Recognition of a helical surface on a sigma factor by a minibinder

A surface that mixes nonpolar and charged side chains makes two demands on a partner: its oily groups must be covered closely enough to exclude water, and its polar groups must be compensated for the water they lose. The site considered here, on the RNA polymerase sigma-70 factor from Chitinophagaceae, presented aromatic and aliphatic residues on helices, bordered by glutamates, glutamines and basic residues. All structures and binding effects described here came from calculation rather than experiment.

The target sequence was: MYEHLHISELQHKIAAFEDQQAYKELFVRLQPRLLQFALSICHSREAAEEVVSDVFVRVWLKRKTLDHIQNLKLYLYIATRNVSLNYLRIEKKHQTLQMDDLQVEVEAFNANPQQLLINAELRKQLAKVVAELPTQCKIIFKLVKEDGLKQKEVAELLHIQPKTVENQLAIAVRKIGQALQAVLPARQKVRQKA

The starting binder, a miniprotein of 84 residues, was: SRRRVIAVELTIDAIDPSDGEEYEYRASLGIWVDDDDNALVMIILSREGERQRLVFLELEDMSEERLRDEDVIEDLVRRAVRRQ

The two are predicted to dock like this:
């Protein structure tokens, strides 16, 4: 029932009615992605879980104001970034997100073979190519393609130019396309020569 | 007003009813108490090897003073662990 509601519908139910079931659905839907994002910054599962918990506790406690937020999903990612950076500052580290320090995992080719309709060997090859992408390229690919953020939203989240997001995403798509082309049957290329 | 918002974090050992085994849980609580000593408690449970869980508890006769008692907070977390 709640599983079919858009985030904006869940948001309204939470803000207007303090709807606990809507909040549970929001949590179940977004916690895995926010956890992976926090983990890419904090590099510790325990720290990332504390970050996500803190974000969701804060949002619940201020739930009456949620209807003022135009994009709740992006808001939660920005909150997760901010809490993660505060964690690092306590560890005597950073005041801003450092792209080279991220540890990014991408699941697109590891988790759902039915969605890709590809054999296991091809899936492993694509996962390897994605895992070896430069860090900035990889996080942008994950946020856009896996997490469903718009390019402008990723630019805001990572504090970089929209053109940089566009260029890095294009690089990721190109490298993946090249890897796919390399594992296609050679028969197609030989036929052209004949 | 006596209405308060309280954030609490703690670690406890608790028994998971699904297997009867004891685990270390990290818990984050957001607590709201009204003037009639009714409390709404949101608890996020974290345990190694398991996805984080979110549990709501609605409580009567739960004054702000009682919620400062660590034994009370630990009991709330144990109740949350028992909810599936």
């Amino acid at each position: 029932m709640y599983e079919h509601l858009h985030i904006s519908e869940l948001q309204h139910k939470i803000a207007a009615f303090e709807d606990q079931q809507a909040y549970k659905e929001l949590f179940v839907r977004l916690q895995p992605r926010l956890l992976q994002f926090a983990l890419s910054i904090c590099h510790s599962r325990e720290a990332a879980e504390e970050v996500v918990s803190d974000v969701f506790v804060r949002v619940w406690l201020k739930r009456k104001t949620l209807d003022h937020i135009q994009n709740l999903k992006l808001y939660l990612y920005i909150a997760t970034r901010n809490v993660s950076l505060n964690y690092l500052r306590i560890e005597k580290k950073h005041q801003t997100l450092q792209m080279d320090d991220l540890q990014v995992e991408v699941e697109a080719f590891n988790a759902n073979p039915q969605q890709l309709l590809i054999n296991a060997e091809l899936r492993k090859q694509l996962a390897k190519v994605v895992a070896e992408l430069p860090t900035q390229c990889k996080i942008i690919f994950k946020l856009v393609k896996e997490d469903g953020l718009k390019q402008k939203e990723v630019a805001e989240l990572l504090h970089i130019q929209p053109k940089t997001v566009e260029n890095q995403l294009a690089i990721a798509v190109r490298k993946i396309g090249q890897a796919l082309q390399a594992v296609l049957p050679a028969r197609q290329k030989v036929r052209q020569k004949a | 007003s006596r209405r308060r918002v309280i954030a609490v974090e703690l670690t406890i050992d608790a028994i998971d009813p699904s297997d009867g085994e004891e685990y270390e849980y990290r818990a984050s609580l957001g607590i709201w108490v009204d003037d009639d000593d009714n409390a709404l408690v949101m608890i996020i449970l974290s345990r190694e090897g398991e996805r984080q869980r979110l549990v709501f508890l609605e409580l009567e006769d739960m004054s702000e003073e009682r919620l400062r008692d660590e034994d009370v907070i630990e009991d709330l977390v144990r109740r949350a662990v028992r909810r599936q």

The binder faced the site with a four-stranded sheet. Its Leu40, Met42 and Ile44 on the third strand, with Leu54 and Phe56 on the fourth, covered the target's Tyr23, Phe27, Val57 and Trp60, while polar residues lined the margins. Each variant was built from the current lead, initially this design, and compared with it. Mutations always refer to the binder.

The first variant combined Ser46Asn and Phe56Trp. Ser46 had rested against the target's Glu49, and Phe56 against its Gln20, Tyr23, Lys24 and Trp60. The predicted affinity conferred by the pair trailed that of the current lead by a wide margin. No reliable binding arrangement emerged. Both mutations added bulk at existing contacts, so crowding at either was plausible.

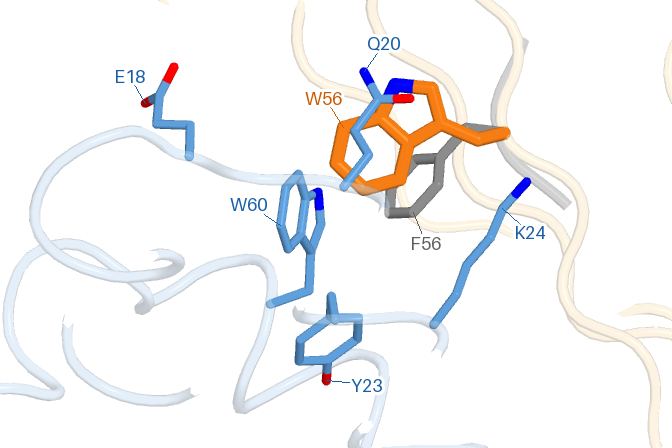
Phe56Trp superimposed near the target's Gln20, Tyr23, Lys24 and Trp60, with the old side chain gray, the new one orange and target residues blue. Here and below, any dashes link polar atoms that lie close in one sampled model; the text follows the consensus of the predictions, so the two can differ.

Met42Leu, Glu50Arg and Glu58Gln came next. Met42 had lain against the target's Tyr23, Val57 and Trp60, Glu50 had grazed its Arg45 and Glu49 from a loop, and Glu58 had hydrogen-bonded to its Gln20. As a result of these mutations, predicted affinity decreased sharply, and the binder could not be placed with confidence. Branched leucine may have fitted less well than flexible methionine, although the loss of two negative charges could also have mattered.

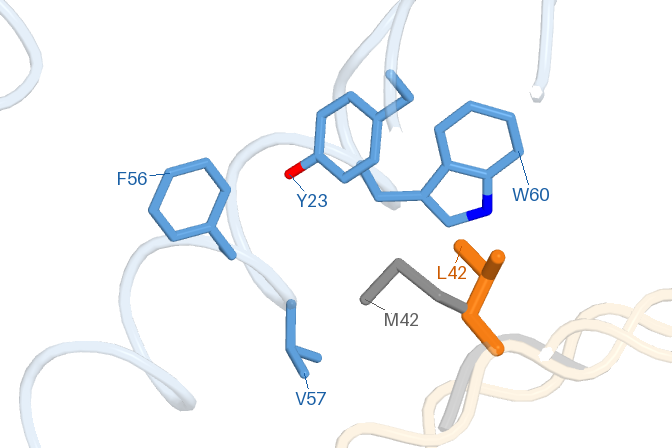
Met42Leu superimposed near the target's Tyr23, Val57 and Trp60.

Another variant carried Val5Ile, Tyr23His and Glu50Lys. Val5, on the first strand, had touched the target's Leu61, whereas the binder's own Tyr23 had no lasting contact and Glu50 was peripheral. Bearing these substitutions, the binder was predicted to bind much less strongly. The complex was too uncertain to interpret, and the few original contacts did not explain so large a loss.

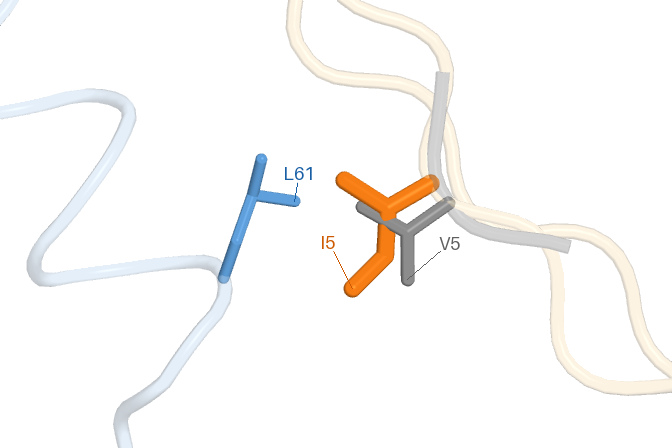
Val5Ile superimposed beside the target's Leu61.

Val5Ala was paired with Ser28Ala, trimming the valine that met the target's Leu61 and removing a second-strand hydroxyl from near its Ser53 and Val57. The two mutations left the design a stronger binder in the prediction, and it became the current lead. Ala5 only brushed Leu61, and Ala28 kept the faint contacts of the serine. These contacts offered no clear explanation, though smaller side chains may have let the sheet settle more comfortably.

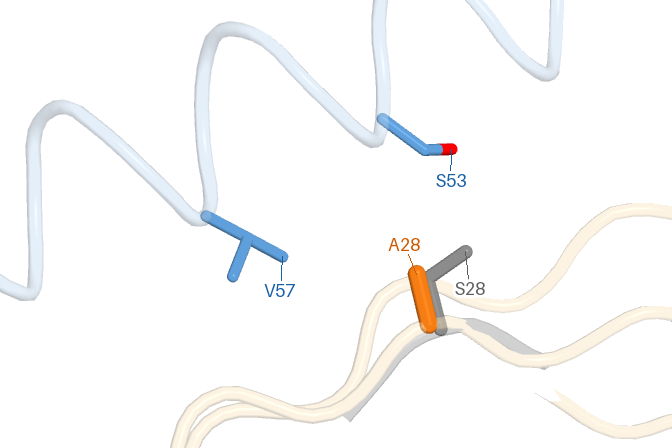
Ser28Ala beside the target's Ser53 and Val57.

Ser46Pro and Leu54Ala altered the serine next to the target's Glu49 and a leucine that covered its Tyr23, Lys24 and Phe27. Applied to the current lead, they strongly disfavored predicted binding, leaving no dependable model of the complex. Proline lacks the backbone NH used in strand pairing, and alanine could replace little of the leucine's nonpolar surface. Either might have been enough.

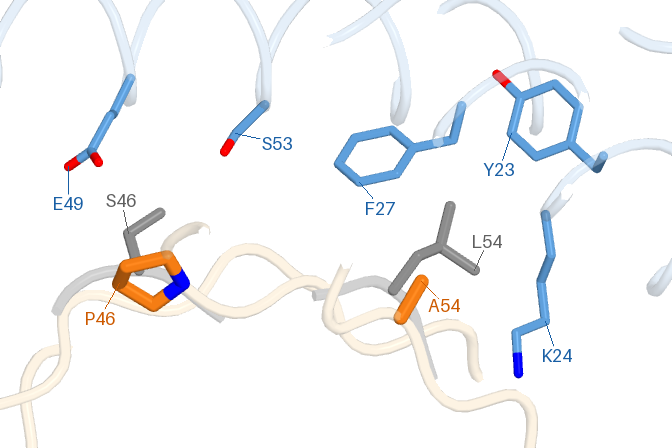
Ser46Pro and Leu54Ala superimposed near the target's Tyr23, Lys24, Phe27 and Glu49.

Arg26Lys, Ala28Asn and Met42Arg were made together. Arg26 had formed salt bridges with the target's Glu46 and Glu49, Ala28 had lain lightly by its Ser53 and Val57, and Met42 had occupied the nonpolar center. When these mutations were made, computed binding went down steeply and no orientation was well supported. Burying an arginine among the target's Tyr23, Val57 and Trp60 would be costly, making it a likely but unproven contributor.

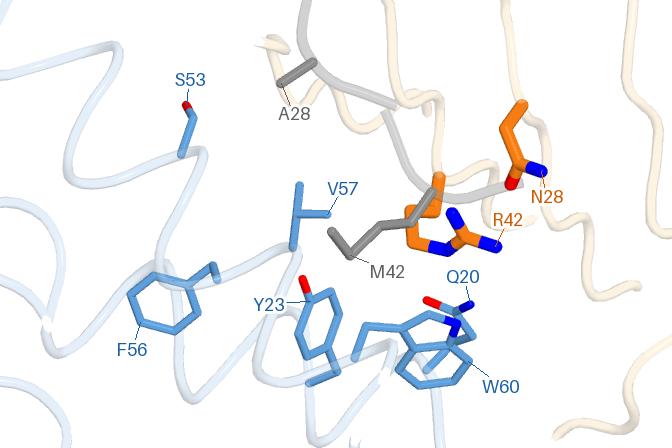
Met42Arg and Ala28Asn near the target's Tyr23, Ser53, Val57 and Trp60.

The next combination was Gly30Ile, Ile44Val and Phe56Asn. Gly30 had just reached the target's Val57 and Leu61, Ile44 had pressed against its Phe27 and Ser53, and Phe56 had adjoined its Tyr23 and Trp60. The modelled affinity of this variant fell far short of the current lead's, and its position on the target was unresolved. It probably lost nonpolar cover at two positions while gaining bulk where there may have been little room.

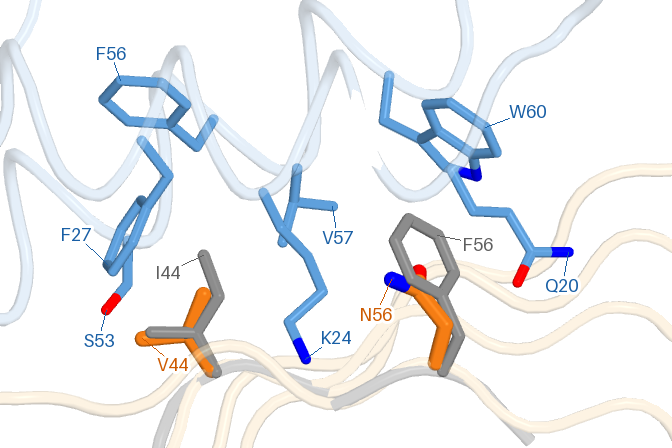
Ile44Val and Phe56Asn superimposed near the target's Gln20, Phe27, Ser53 and Trp60.

Arg3Tyr and Gln52Glu both changed loop residues. Arg3 had sat near the like charge of the target's Lys64. Gln52 had lain against the target's Phe27 and Glu49, hydrogen-bonding to Gln31, Ser53 and the backbone of Glu49. With these mutations, predicted affinity dropped heavily, and no trustworthy complex formed. Glutamate resembles glutamine in shape, but its charged side chain donates no hydrogen bonds, which may have outweighed any relief of repulsion at position 3.

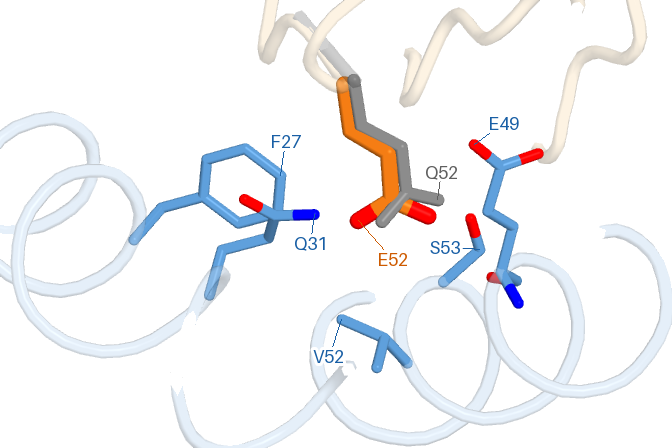
Gln52Glu superimposed among the target's Phe27, Gln31, Glu49 and Ser53.

Gly30Leu and Arg51Asp accompanied a return to Phe56Trp. Besides the glycine near the target's Leu61 and the phenylalanine near its Trp60, this replaced a loop arginine that touched the target's Pro32 and hydrogen-bonded to its Gln31 and the backbone of Val28. So substituted, the binder was expected to bind far more weakly, and it found no settled position. Aspartate could not reproduce arginine's reach or hydrogen-bond donors, and the two enlarged residues may have added crowding.

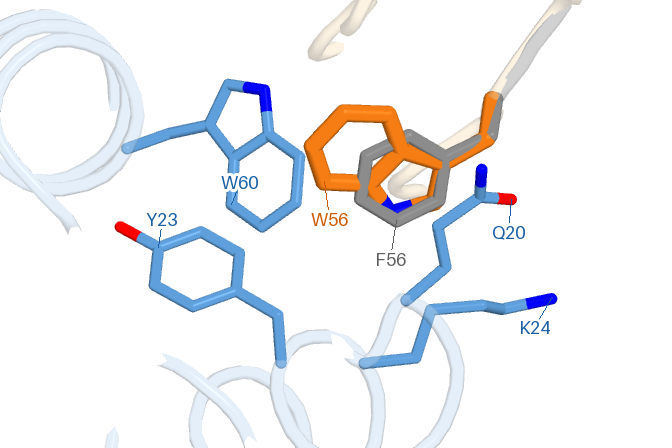
Phe56Trp superimposed near the target's Gln20, Tyr23, Lys24 and Trp60.

Met42Ile, Arg51Gln and Phe56Leu revisited the two residues that shared the target's Tyr23 and Trp60, along with the arginine by its Gln31 and Pro32. They left the design a much weaker binder by prediction. The model moved to another surface, where Ile42 met the target's Val173, Ile176 and Leu180, Leu56 grazed Val173, and Gln51 had no persistent partner. Preserving nonpolar character at 42 and 56 was apparently not enough to hold this variant at the original site.

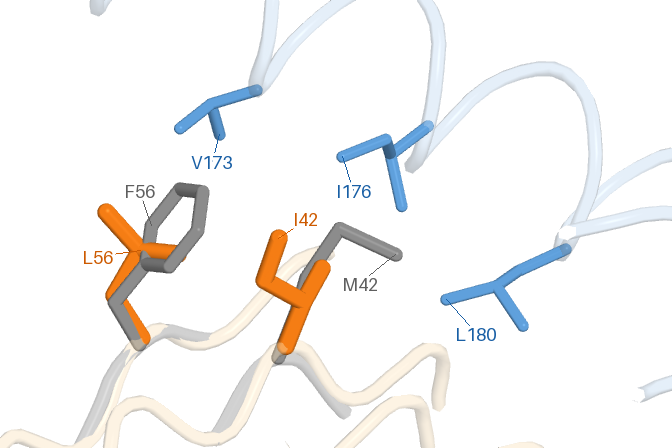
Met42Ile and Phe56Leu, with the two binders superimposed, near the target's Val173, Ile176 and Leu180.

Arg3Met, Ile44Ser and Arg53Met followed. Arg3 had been close to the target's Lys64, Ile44 had covered its Phe27 and Ser53, and Arg53 had only skimmed Phe27. Applied to the current lead, the set greatly disfavored computed binding, and no convincing arrangement remained. Exchanging isoleucine for a small hydroxyl side chain probably uncovered the aromatic ring, though this change was not tested alone.

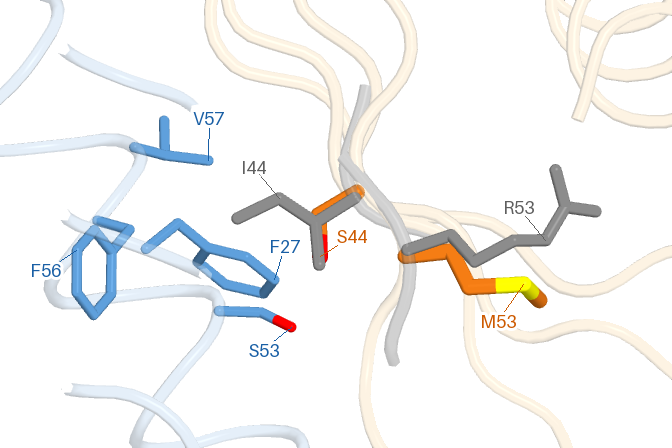
Ile44Ser and Arg53Met superimposed near the target's Phe27, Ser53 and Val57.

In another variant, Ala5Gly and Gly30Glu changed two slight contacts with the target's Leu61, and Arg51Ile replaced the hydrogen-bond donor to its Val28 and Gln31. Once these were introduced, predicted binding went down markedly, with the binder's placement left in doubt. Glycine tends to destabilize strands, glutamate would have faced nonpolar groups, and isoleucine has no side-chain donor, so all three were suspect.

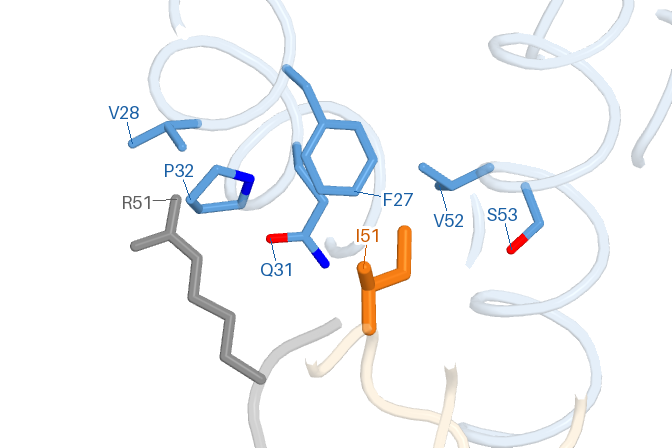
Arg51Ile superimposed near the target's Val28, Gln31 and Pro32.

Arg26Tyr and Ile31Trp put aromatic rings on the second strand, replacing the arginine paired with the target's Glu46 and Glu49 and an isoleucine at the fringe of its Leu61. The predicted affinity they conferred lay far below that of the current lead. No credible complex was obtained. Tyrosine could not sustain the salt bridges, and tryptophan may have disturbed the binder's own packing.

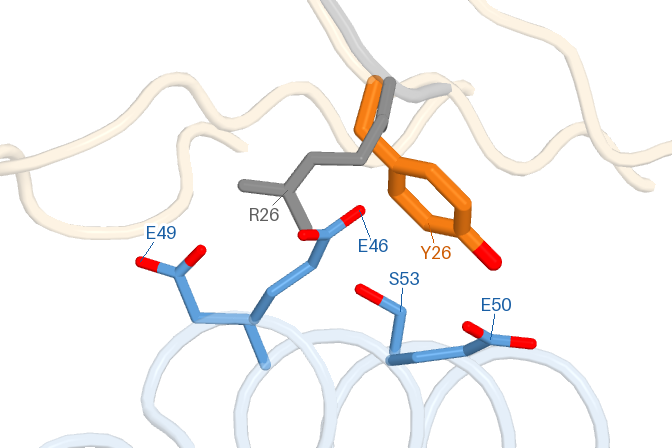
Arg26Tyr superimposed near the target's Glu46, Glu49 and Glu50.

Ala28Ser restored the original residue near the target's Ser53 and Val57, while Gln52Pro replaced the glutamine bonded to its Gln31, Ser53 and Glu49 backbone. As a result, modelled affinity decreased greatly and the binding geometry became indeterminate. Since the starting design had accommodated Ser28, the likelier cause was proline, which removed the amide and constrained the loop.

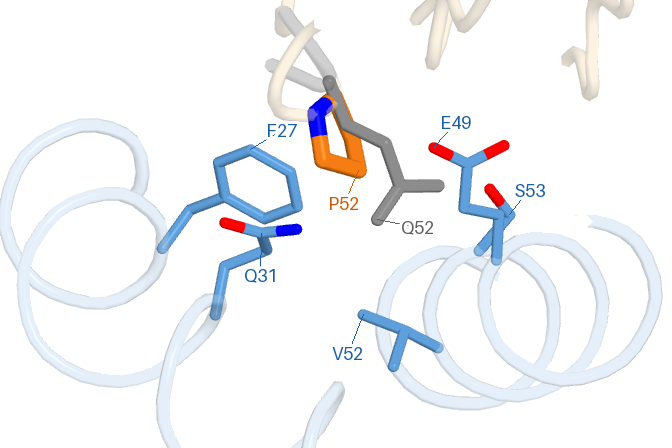
Gln52Pro superimposed among the target's Phe27, Gln31, Glu49 and Ser53.

Ala5Ile and Phe56Thr enlarged the residue beside the target's Leu61 and shrank the one against its Gln20, Tyr23, Lys24 and Trp60. Bearing both, the binder was predicted to bind much less strongly. It again relocated, with Ile5 against the target's Phe109, Arg123, Leu126 and Ala127, and Thr56 just reaching Val173. Loss of the aromatic ring may have released it from the original site, and the new contacts evidently did not compensate.

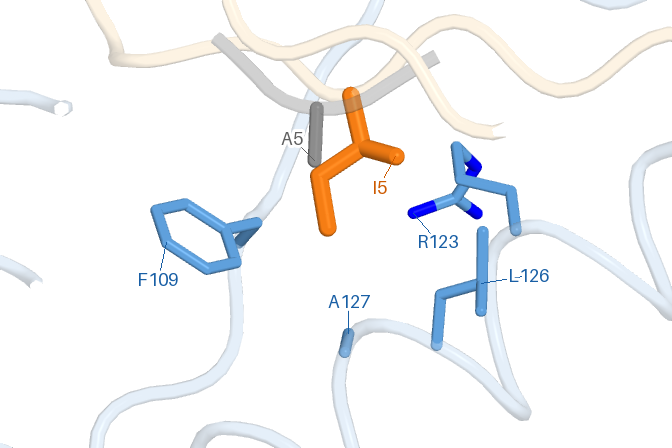
Ala5Ile, with the two binders superimposed, near the target's Phe109, Arg123, Leu126 and Ala127.

Ala28Ser, Gly30Ala and Trp32Glu ran along one face of the second strand. Ala28 had lightly touched the target's Ser53 and Val57, Gly30 its Val57 and Leu61, and Trp32 had leaned on its Arg63. The mutations left the design a far stronger binder in the prediction, and it became the current lead. Ala30 and Glu32 both now rested against the target's Leu61, and Glu32 formed a salt bridge with Arg63. Ser28 remained a faint contact, and the binder's Leu54 lost touch with the target's Lys24. A methyl group filling a small gap and a complementary charge were plausible gains, but their shares could not be separated.

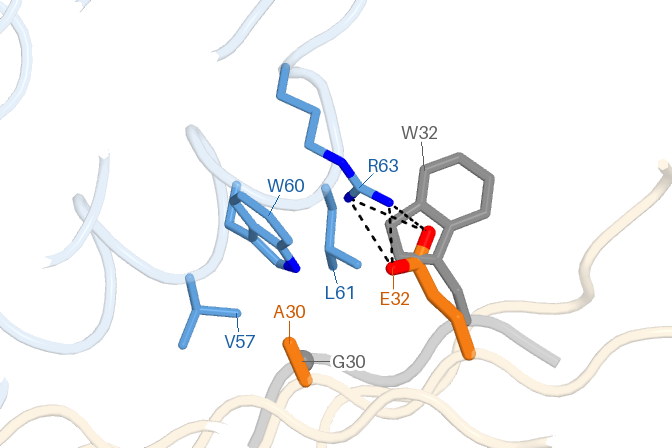
Trp32Glu and Gly30Ala near the target's Val57, Trp60, Leu61 and Arg63.

Leu40Val, Glu50Asp and Glu58Val shortened three side chains. Leu40 had lain against the target's Trp60, Glu50 loosely by its Arg45 and Glu49, and Glu58 had hydrogen-bonded to its Gln20. Applied to the current lead, they strongly disfavored predicted binding. Asp50 kept the same marginal contacts, but Val40 no longer covered Trp60, and both valines merely brushed Gln20. The lost packing and hydrogen bond probably accounted for the decline.

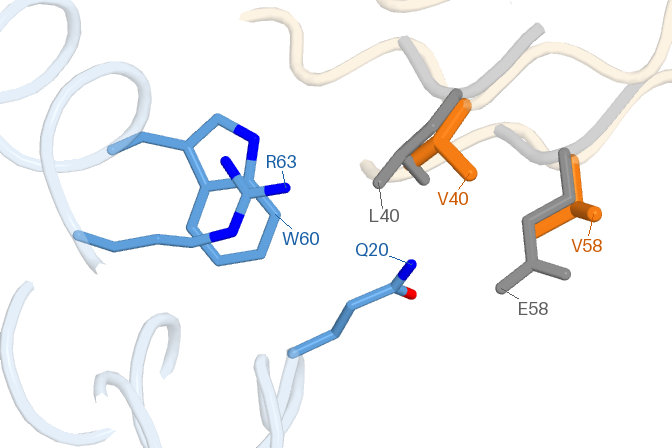
Leu40Val and Glu58Val near the target's Gln20, Trp60 and Arg63.

Arg26Gln and Ala30Met replaced the arginine paired with the target's Glu46 and the alanine against its Leu61. When both were made, computed binding went down substantially. Gln26 had no stable partner, and Met30 only grazed the target's Gln20 and Trp60. The binder's Glu32 also lost its contact with Leu61, as did its Ser46 with the target's Glu49. These wider losses suggested that the sheet had shifted, through the missing salt bridge, the longer side chain or both.

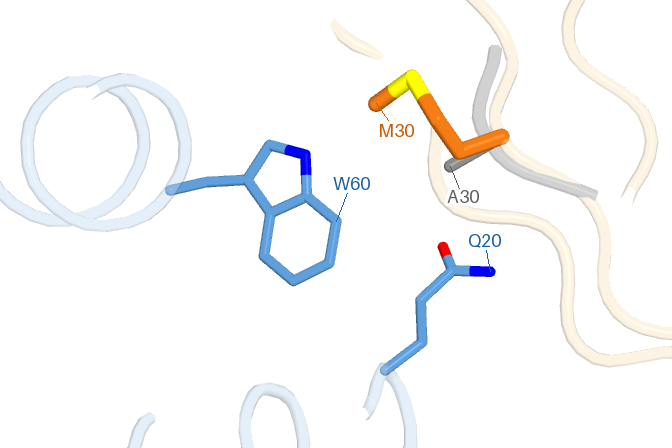
Ala30Met, with the two binders superimposed, near the target's Gln20 and Trp60.

The best design overall was therefore the one produced by Ala28Ser, Gly30Ala and Trp32Glu. With serine restored at 28, it differed from the start only by Val5Ala, Gly30Ala and Trp32Glu, yet it was predicted to bind far better, through a confidently modelled interface.

Its sequence was: SRRRAIAVELTIDAIDPSDGEEYEYRASLAIEVDDDDNALVMIILSREGERQRLVFLELEDMSEERLRDEDVIEDLVRRAVRRQ

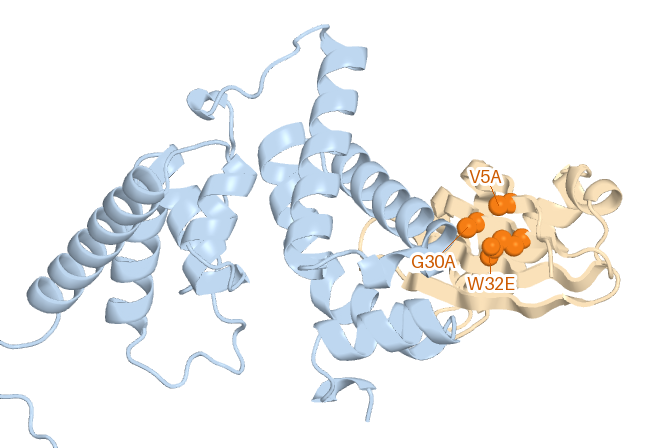
The whole final complex, with the target pale blue, the binder pale orange and side chains differing from the start as orange spheres.

Because mutations always came in groups, the preferences of this target remained inferences. The predictions favored a closely fitted nonpolar center, with the binder's Leu40 on the target's Trp60, Met42 among Tyr23, Val57 and Trp60, Ile44 and Leu54 on Phe27, and Phe56 against Tyr23 and Trp60. Every variant that altered this center fared much worse, even with similar side chains. Facing the target's Ser53, Val57 and Leu61, they favored small binder residues: alanine at 5 and 30, and serine or alanine at 28.

At the rim, the predictions favored matched polar groups, with the binder's Arg26 at the target's Glu46, Glu32 at Arg63, Glu58 at Gln20, and the Gln52 amide bonded to Gln31, Ser53 and the Glu49 backbone. The binder also kept a small Ser46 by the target's Glu49 and Arg51 against its Pro32. Some electrostatic strain may have remained, since the binder's Arg3 paired with the target's Glu18 but lay near Arg63, and its Glu9 lay near the target's Glu50. The changes to avoid, on these predictions, were bulk at position 30, charge or lost cover in the nonpolar center, proline at 46 or 52, and removal of the rim's salt bridges and hydrogen bonds.